A nanobody against a Helicobacter FeoA-like protein

The surface this nanobody covers is one face of a short helix, together with neighbouring loops, on a ferrous iron transporter FeoA-like domain-containing protein from Helicobacter. It mixes small and hydrophobic side chains with a histidine and some charged groups. All the structures here are computed, and every effect on binding is a judgement drawn from how a predicted interface scores, with nothing measured.

Target sequence: MTLYEGIEGQTYKIIQIKTPDETLAHRLLSLGLTKDSQIFLERFSSNKATLAIQINHSKLALRDSEAQIIIVEPL

Starting nanobody sequence: EVQLVESGGGLVQPGGSLRLSCAASGRSISNLSIGWFRQAPGQEREFVALILRRYDDTDYSDSAKGRFTISRDNAKNTVYLQMNSLKPEDTGVYFCAALDFDPTFHEYWGQGTQVTVSS

Computed backbone of the complex, before any changes:
């Protein structure tokens, strides 16, 4: 499943980042979003264009397009 | 498939220096981006440094800027992390990762090398 299909208040483990876009992949990795990382899905925006997540005690905002390329499994 | 072996870790005093090596096999690193990450006990892995494929553009975490330098030797199929002015907060297991974009993005991870900064 993608992170975008996740449920608010649930924690997920990253299985894979699935993108041909090197700039996007490098950006996500520099934020700590790597294989096996744990993500807490805090909240979607009202139109689901963005989502707030927590990783390693840090809060991040992701775009819907970014959440759609992050493949996860429920923790 | 690419396999990565980190080496060069050890015990060092605060203010000291270490040079980590990430030796790759199975494929040439000339078409791979290579990153260094570290993991302290009870923490998730955090980004340290990245060297991009082809043009050797680099990126560093805020904690690494000005102290650490990532470099690549394609002839030896090896990436290095020169760590200067080491602090106790730098203690952890250091992993290298190879980032392959052909045909889709894949991450290949080494087993890690321990760095301990302590008096």
């Amino acid at each position: 499943m993608t992170l975008y299909e996740g449920i608010e208040g649930q924690t997920y483990k990253i299985i894979q980042i699935k993108t041909p876009d090197e700039t996007l992949a490098h950006r996500l990795l520099s934020l700590g979003l790597t294989k096996d990382s744990q993500i807490f899905l805090e909240r979607f925006s009202s139109n689901k264009a963005t989502l707030a997540i927590q990783i390693n005690h840090s809060k991040l905002a992701l775009r819907d397009s970014e959440a759609q390329i992050i493949i996860v499994e429920p923790l | 498939e690419v396999q990565l072996v980190e080496s060069g870790g050890g015990l060092v005093q605060p203010g000291g220096s270490l040079r980590l090596s990430c030796a790759a096999s199975g494929r040439s690193i000339s078409n791979l981006s290579i990153g260094w990450f570290r993991q302290a006990p009870g923490q998730e892995r955090e980004f340290v440094a990245l060297i991009l494929r082809r043009y050797d553009d680099t990126d560093y975490s805020d904690s690494a800027k000005g102290r650490f330098t990532i470099s690549r030797d394609n002839a030896k199929n090896t990436v290095y992390l020169q760590m200067n002015s080491l602090k106790p907060e730098d203690t952890g297991v250091y992993f290298c990762a190879a980032l392959d974009f052909d045909p889709t993005f894949h991450e290949y991870w080494g087993q890690g090398t321990q760095v301990t900064v302590s008096s």

Residues are numbered sequentially along each chain, without an antibody numbering scheme. In the starting model, the binder's S33 in CDR1 and L50 and L52 in CDR2 gather around target H26, while binder R53 pairs with target E22. CDR3 lies along the helix and reaches the adjoining loops. The binder's framework also takes part, meeting target L29, S30, T34, K35 and N56. Each design is built on the current lead, which at first is the starting sequence.

Design 1. What happens when CDR3 takes two substitutions, F to P at position 105 and H to Q at position 106? Result: The design scores above the starting nanobody and becomes the current lead. Binder F105 packed against target I17, A25 and L29, whereas the smaller proline only brushes Q16, I17, T19 and A25. Binder H106 had no consistent contact, and the glutamine just grazes target Q16. Meanwhile, binder L99 gains packing against target A25. Proline restricts the backbone, so the loop may settle in a way that brings L99 closer to the helix, but neither substitution can take the credit alone.

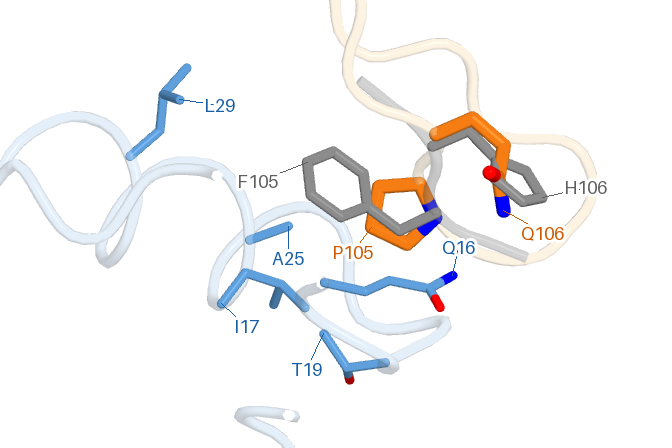
F to P at position 105 and H to Q at position 106, with old side chains in gray, new ones in orange and target Q16, I17, T19, A25 and L29 in blue. Only one of the repeated predictions is pictured each time, with dashes for its possible hydrogen bonds; the text follows the consensus of the predictions, so the two can differ.

Design 2. How does the binder fare with L to I at position 99 and F to L at position 101, both in CDR3? Result: Predicted affinity is far lower, and the current lead stays. Binder L99 rested on target A25 and L29, and binder F101 covered target E22, A25 and H26. With both replaced, the model cannot place the nanobody reliably. The new side chains are still hydrophobic, which suggests that shape matters along this helix, though the pair does not reveal which substitution costs more.

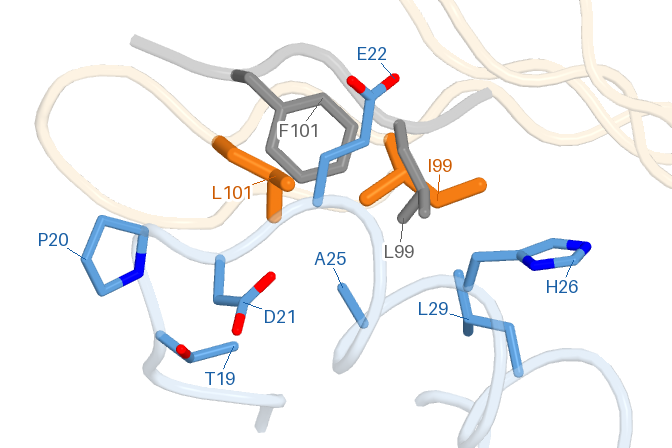
L to I at position 99 and F to L at position 101, with target residues including E22, A25, H26 and L29.

Design 3. What does L to I at position 99 do by itself? Result: It underperforms the current lead in silico and is dropped. The isoleucine keeps the packing on target L29 but loses A25. Isoleucine has the same atoms as leucine, but branches next to the backbone, which may leave it less able to span this stretch of helix. Binder P105 picks up a backbone hydrogen bond to target Q16 and packs on T19, evidently without making up the difference.

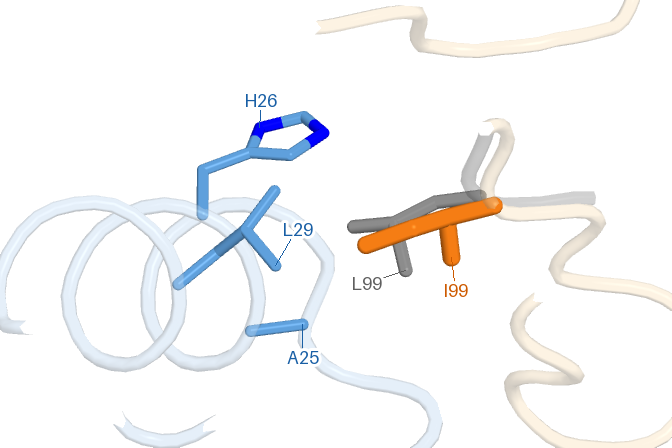
L to I at position 99, beside target A25, H26 and L29.

Design 4. In CDR2, what comes of L to I at position 50 together with R to K at position 53? Result: The pair is predicted to diminish binding sharply, and neither substitution is kept. Binder L50 packed against target H26, and binder R53 formed a salt bridge with target E22. No trustworthy bound arrangement emerges for the new design. Lysine keeps the positive charge but lacks arginine's broad hydrogen-bonding tip, and isoleucine moves the branch point of the side chain. Either difference could be responsible.

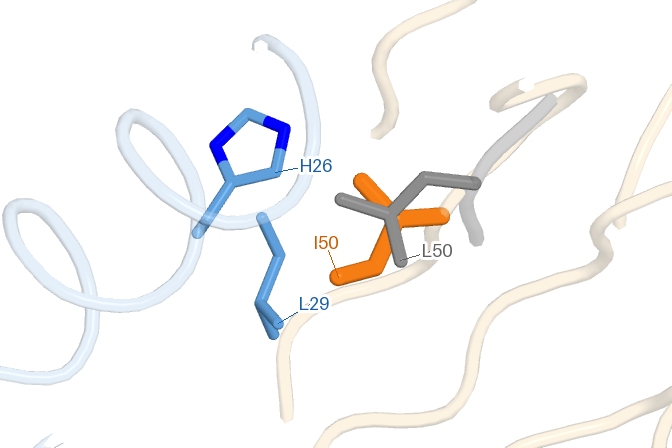
L to I at position 50, shown with target H26 and L29.

Design 5. What if L to I at position 99 is combined with P to L at position 105? Result: This design scores far below the current lead, which remains in place. In the lead, binder L99 packs on target A25 and L29, and P105 sits lightly by Q16, I17, T19 and A25. After the substitutions, the binder's position on the target is uncertain. The loss exceeds that from isoleucine at 99 alone, so leucine at 105 appears to add a penalty, at least in this combination.

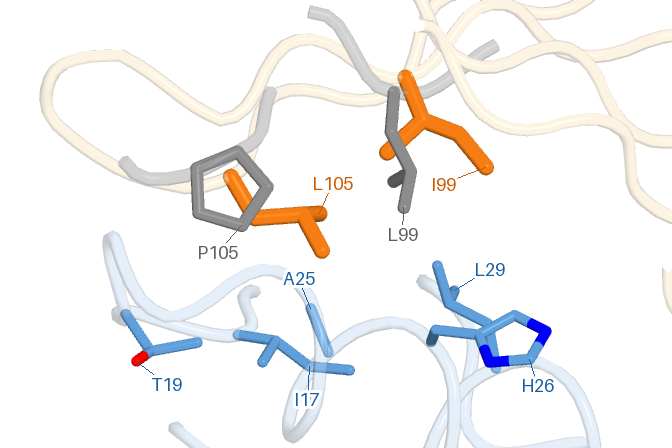
L to I at position 99 and P to L at position 105, near target I17, T19, A25, H26 and L29.

Design 6. How does an aromatic ring do in CDR3, with L to F at position 99? Result: Predicted affinity is lower, so the leucine stays. Like isoleucine, phenylalanine packs on target L29 and loses A25. The binder's framework residue F37 also loses its packing on target L29, perhaps because the larger ring crowds it. Binder P105 gains packing on target I17 and K18, but this does not rescue the design.

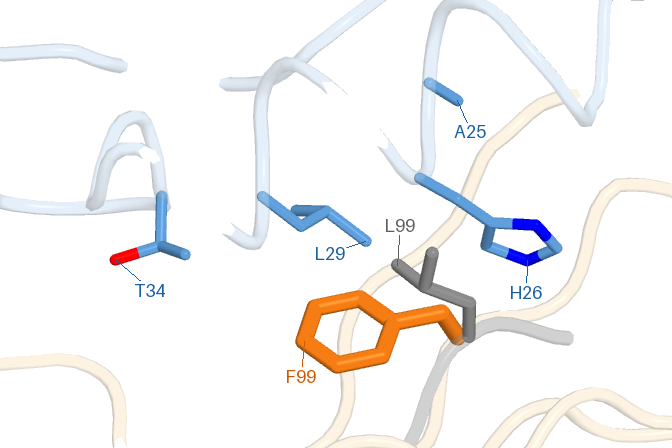
L to F at position 99, with target A25, H26, L29 and T34.

Design 7. What is the effect of L to I at position 52, in CDR2? Result: The substitution is predicted to boost binding, and this design becomes the current lead. Both the old leucine and the new isoleucine pack against target H26, so the contacts do not explain the gain. A subtle change in local fit or in the loop's backbone preference is possible.

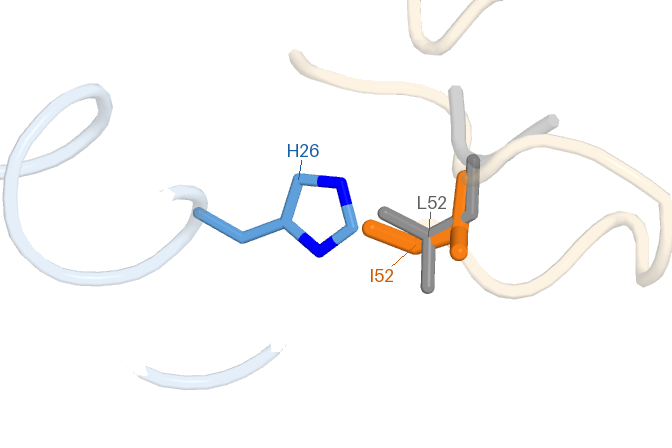
L to I at position 52, next to target H26.

Design 8. With I52 now in the binder, how does L to I at position 99 fare? Result: It scores below the current lead and is again set aside. As before, the isoleucine holds on to target L29 and gives up A25. Seeing the same loss in two backgrounds strengthens the inference that leucine suits this position because it reaches both residues, which lie about one helical turn apart.

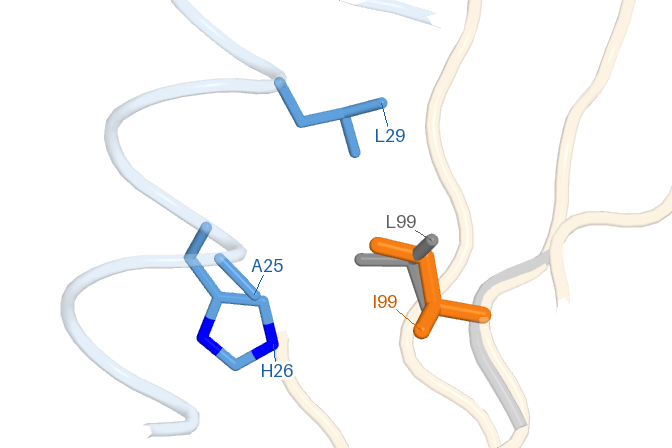
L to I at position 99, drawn with target A25, H26 and L29.

Design 9. What follows from F to I at position 101, in CDR3? Result: The design underperforms by a wide margin in silico and is discarded. Binder F101 lay across target E22, A25 and H26, and with isoleucine there the prediction yields no dependable complex. A compact, branched side chain probably cannot cover the area that a flat ring does.

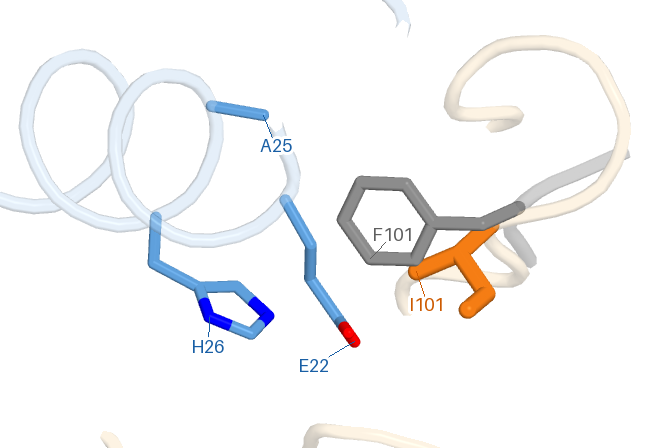
F to I at position 101, facing target E22, A25 and H26.

Design 10. And what about F to Y at position 101? Result: Tyrosine is predicted to diminish binding, so phenylalanine is retained. The ring still packs on target E22, A25 and H26, and the new residue adds a hydrogen bond to H26. The contacts alone therefore do not account for the decline. One possibility is that partly burying the hydroxyl costs more in lost interactions with water than the new bond returns. Even so, the setback is milder than with isoleucine.

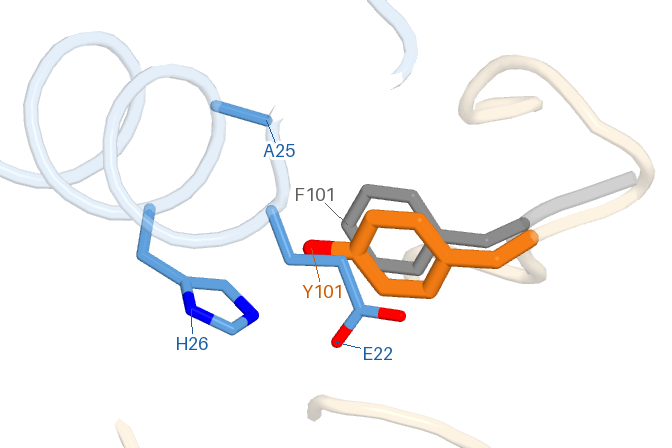
F to Y at position 101, alongside target E22, A25 and H26.

Design 11. How does F to L at position 101 perform on its own? Result: Predicted affinity is much lower, and the current lead is unchanged. The leucine packs only on target E22, leaving the A25 and H26 contacts behind. This supports the idea that the position needs the breadth of an aromatic ring. It also suggests that this substitution contributed heavily to the drop in design 2.

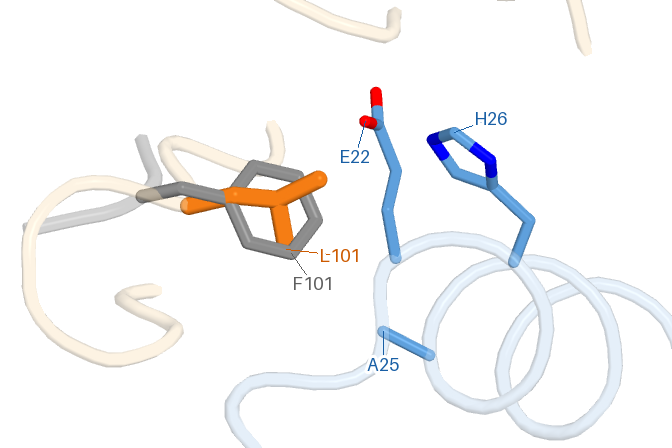
F to L at position 101, with target E22, A25 and H26.

Design 12. What happens with S to T at position 33, in CDR1, plus E to F at position 107, in CDR3? Result: The combination scores far below the current lead and is not carried forward. Binder S33 packed against target H26 and hydrogen-bonded to it. Binder E107 packed on target T34 and K35 and hydrogen-bonded to the K35 backbone. The altered nanobody has no well-defined placement. Threonine's extra methyl group could crowd the histidine, and a phenylalanine side chain cannot hydrogen-bond as glutamate does, but the two effects cannot be separated here.

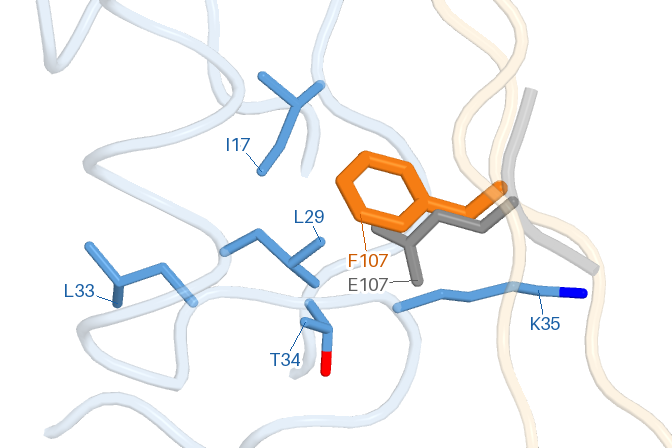
E to F at position 107, among target I17, L29, L33, T34 and K35.

Design 13. What does P to I at position 105 do in CDR3? Result: The design scores about level with the current lead, which keeps its proline. Proline skims target I17, T19 and A25, and isoleucine does much the same while also grazing K18. Neither packs firmly, which may explain the tie. Proline's ring is apparently not essential, so the gain in design 1 cannot simply be put down to its rigidity.

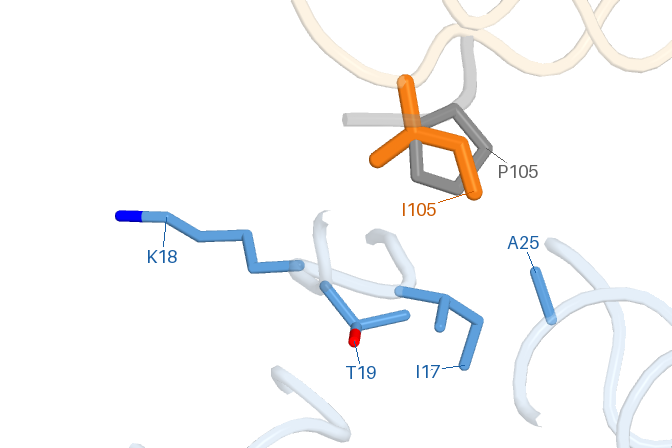
P to I at position 105, near target I17, K18, T19 and A25.

Design 14. How does the binder respond to L to T at position 50, in CDR2? Result: This substitution is predicted to diminish binding greatly, and L50 stays. The leucine packed on target H26, but with threonine the model no longer settles on a convincing complex. Threonine is shorter and more polar, so it may fail to support the histidine ring. Like the isoleucine in design 4, it also branches next to the backbone, a shape that may be unsuitable here.

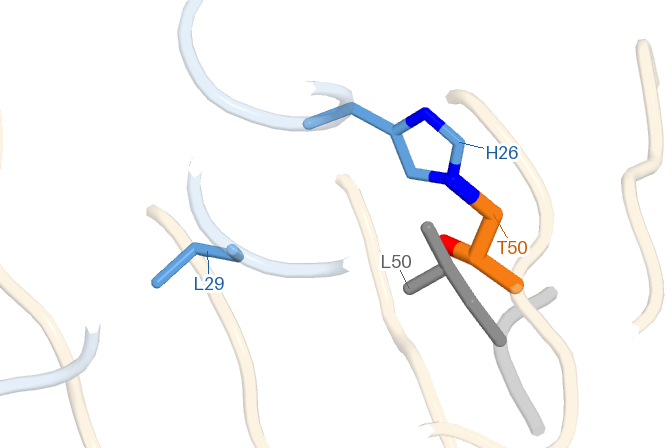
L to T at position 50, beside target H26 and L29.

Design 15. What does a positive charge bring, with F to R at position 101? Result: The design heavily underperforms the current lead in silico and is dropped. Although the acidic target E22 is close by, the arginine makes no lasting contact with the target, and the ring's packing on E22, A25 and H26 is gone. Binder R53 gains packing on target E22, and binder P105 a backbone hydrogen bond to target Q16. Neither appears to replace a flat, nonpolar surface against the helix.

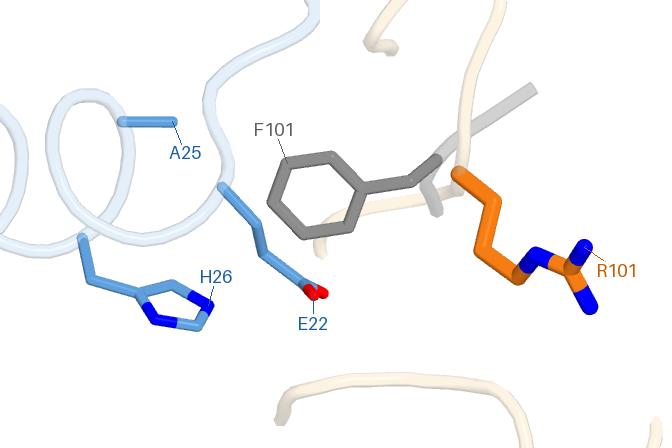
F to R at position 101, shown with target E22, A25 and H26.

Design 16. What is the outcome of I to S at position 52, in CDR2? Result: Predicted affinity is essentially unchanged, and the current lead keeps I52. The isoleucine packed against target H26, while the serine makes only glancing contact. Since a small polar residue does about as well, packing from this position seems to matter little. The gain in design 7 may have owed more to removing leucine than to adding isoleucine.

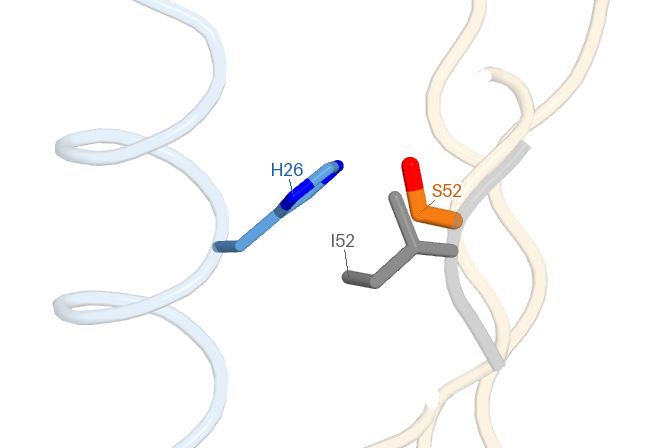
I to S at position 52, next to target H26.

Design 17. How does T to V at position 104 play out in CDR3? Result: The design outperforms the current lead in silico and takes its place. Binder T104 only brushed target T19 and P20, whereas the valine packs on target K18. Valine has nearly the same shape as threonine, with a methyl group in place of the hydroxyl. That nonpolar surface plausibly suits the hydrocarbon stretch of the lysine side chain.

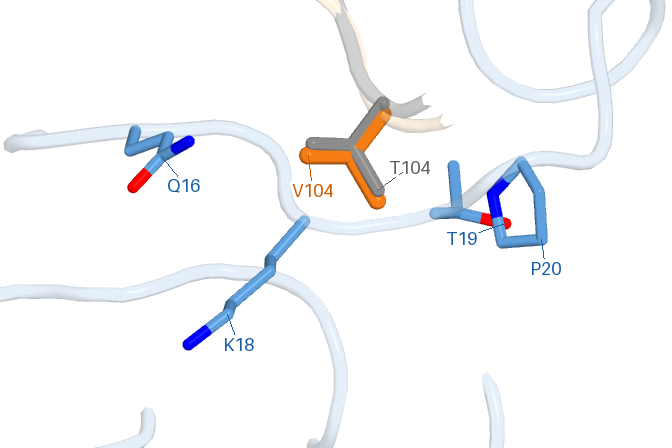
T to V at position 104, with target Q16, K18, T19 and P20.

Design 17 is the best overall. It scores far above the starting nanobody and has a confidently predicted interface. It carries L to I at position 52, T to V at position 104, F to P at position 105 and H to Q at position 106. Its model also shows binder P103 packing on target P20, and binder R45 hydrogen-bonding to target T34 as well as to the K35 backbone.

Final nanobody sequence: EVQLVESGGGLVQPGGSLRLSCAASGRSISNLSIGWFRQAPGQEREFVALIIRRYDDTDYSDSAKGRFTISRDNAKNTVYLQMNSLKPEDTGVYFCAALDFDPVPQEYWGQGTQVTVSS

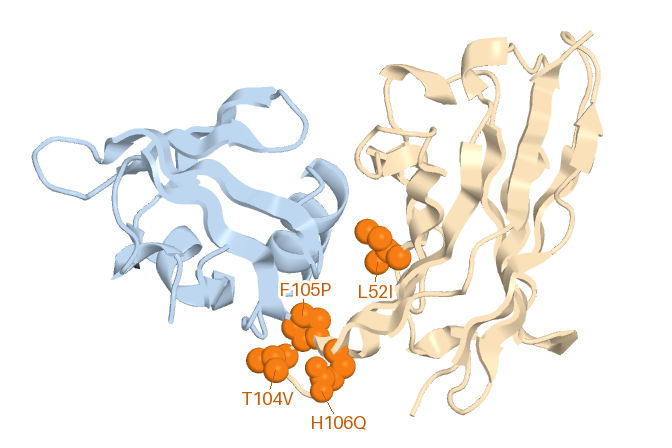
The whole final complex, with the target in pale blue, the binder in pale orange and the side chains that differ from the start as orange spheres.

What does this target want from a binder? The predictions favor close, well-shaped packing on the helix face formed by target E22, A25, H26 and L29. On the binder, that means phenylalanine at 101 to lie across E22, A25 and H26, leucine at 99 to span A25 and L29, and leucine at 50 against H26. At the edge, they favor nonpolar valine at 104 against target K18. Positions 52 and 105 allow more choice, with isoleucine or serine at 52 and proline or isoleucine at 105 scoring alike.

The favored designs also keep the binder's polar contacts: S33 with target H26, R53 with E22, and E107 with the K35 backbone. These residues were changed only in pairs of substitutions, so their individual worth is uncertain. Binder framework residues F37, E44, R45, F47 and W109 complete the modelled interface and were never varied.

The predictions argue most strongly against aliphatic or positively charged replacements for the ring at 101 and against threonine at 50. They also disfavor tyrosine at 101 and isoleucine or phenylalanine at 99. Around this helix, even a chemically similar side chain or an added hydrogen bond can come with lower predicted affinity.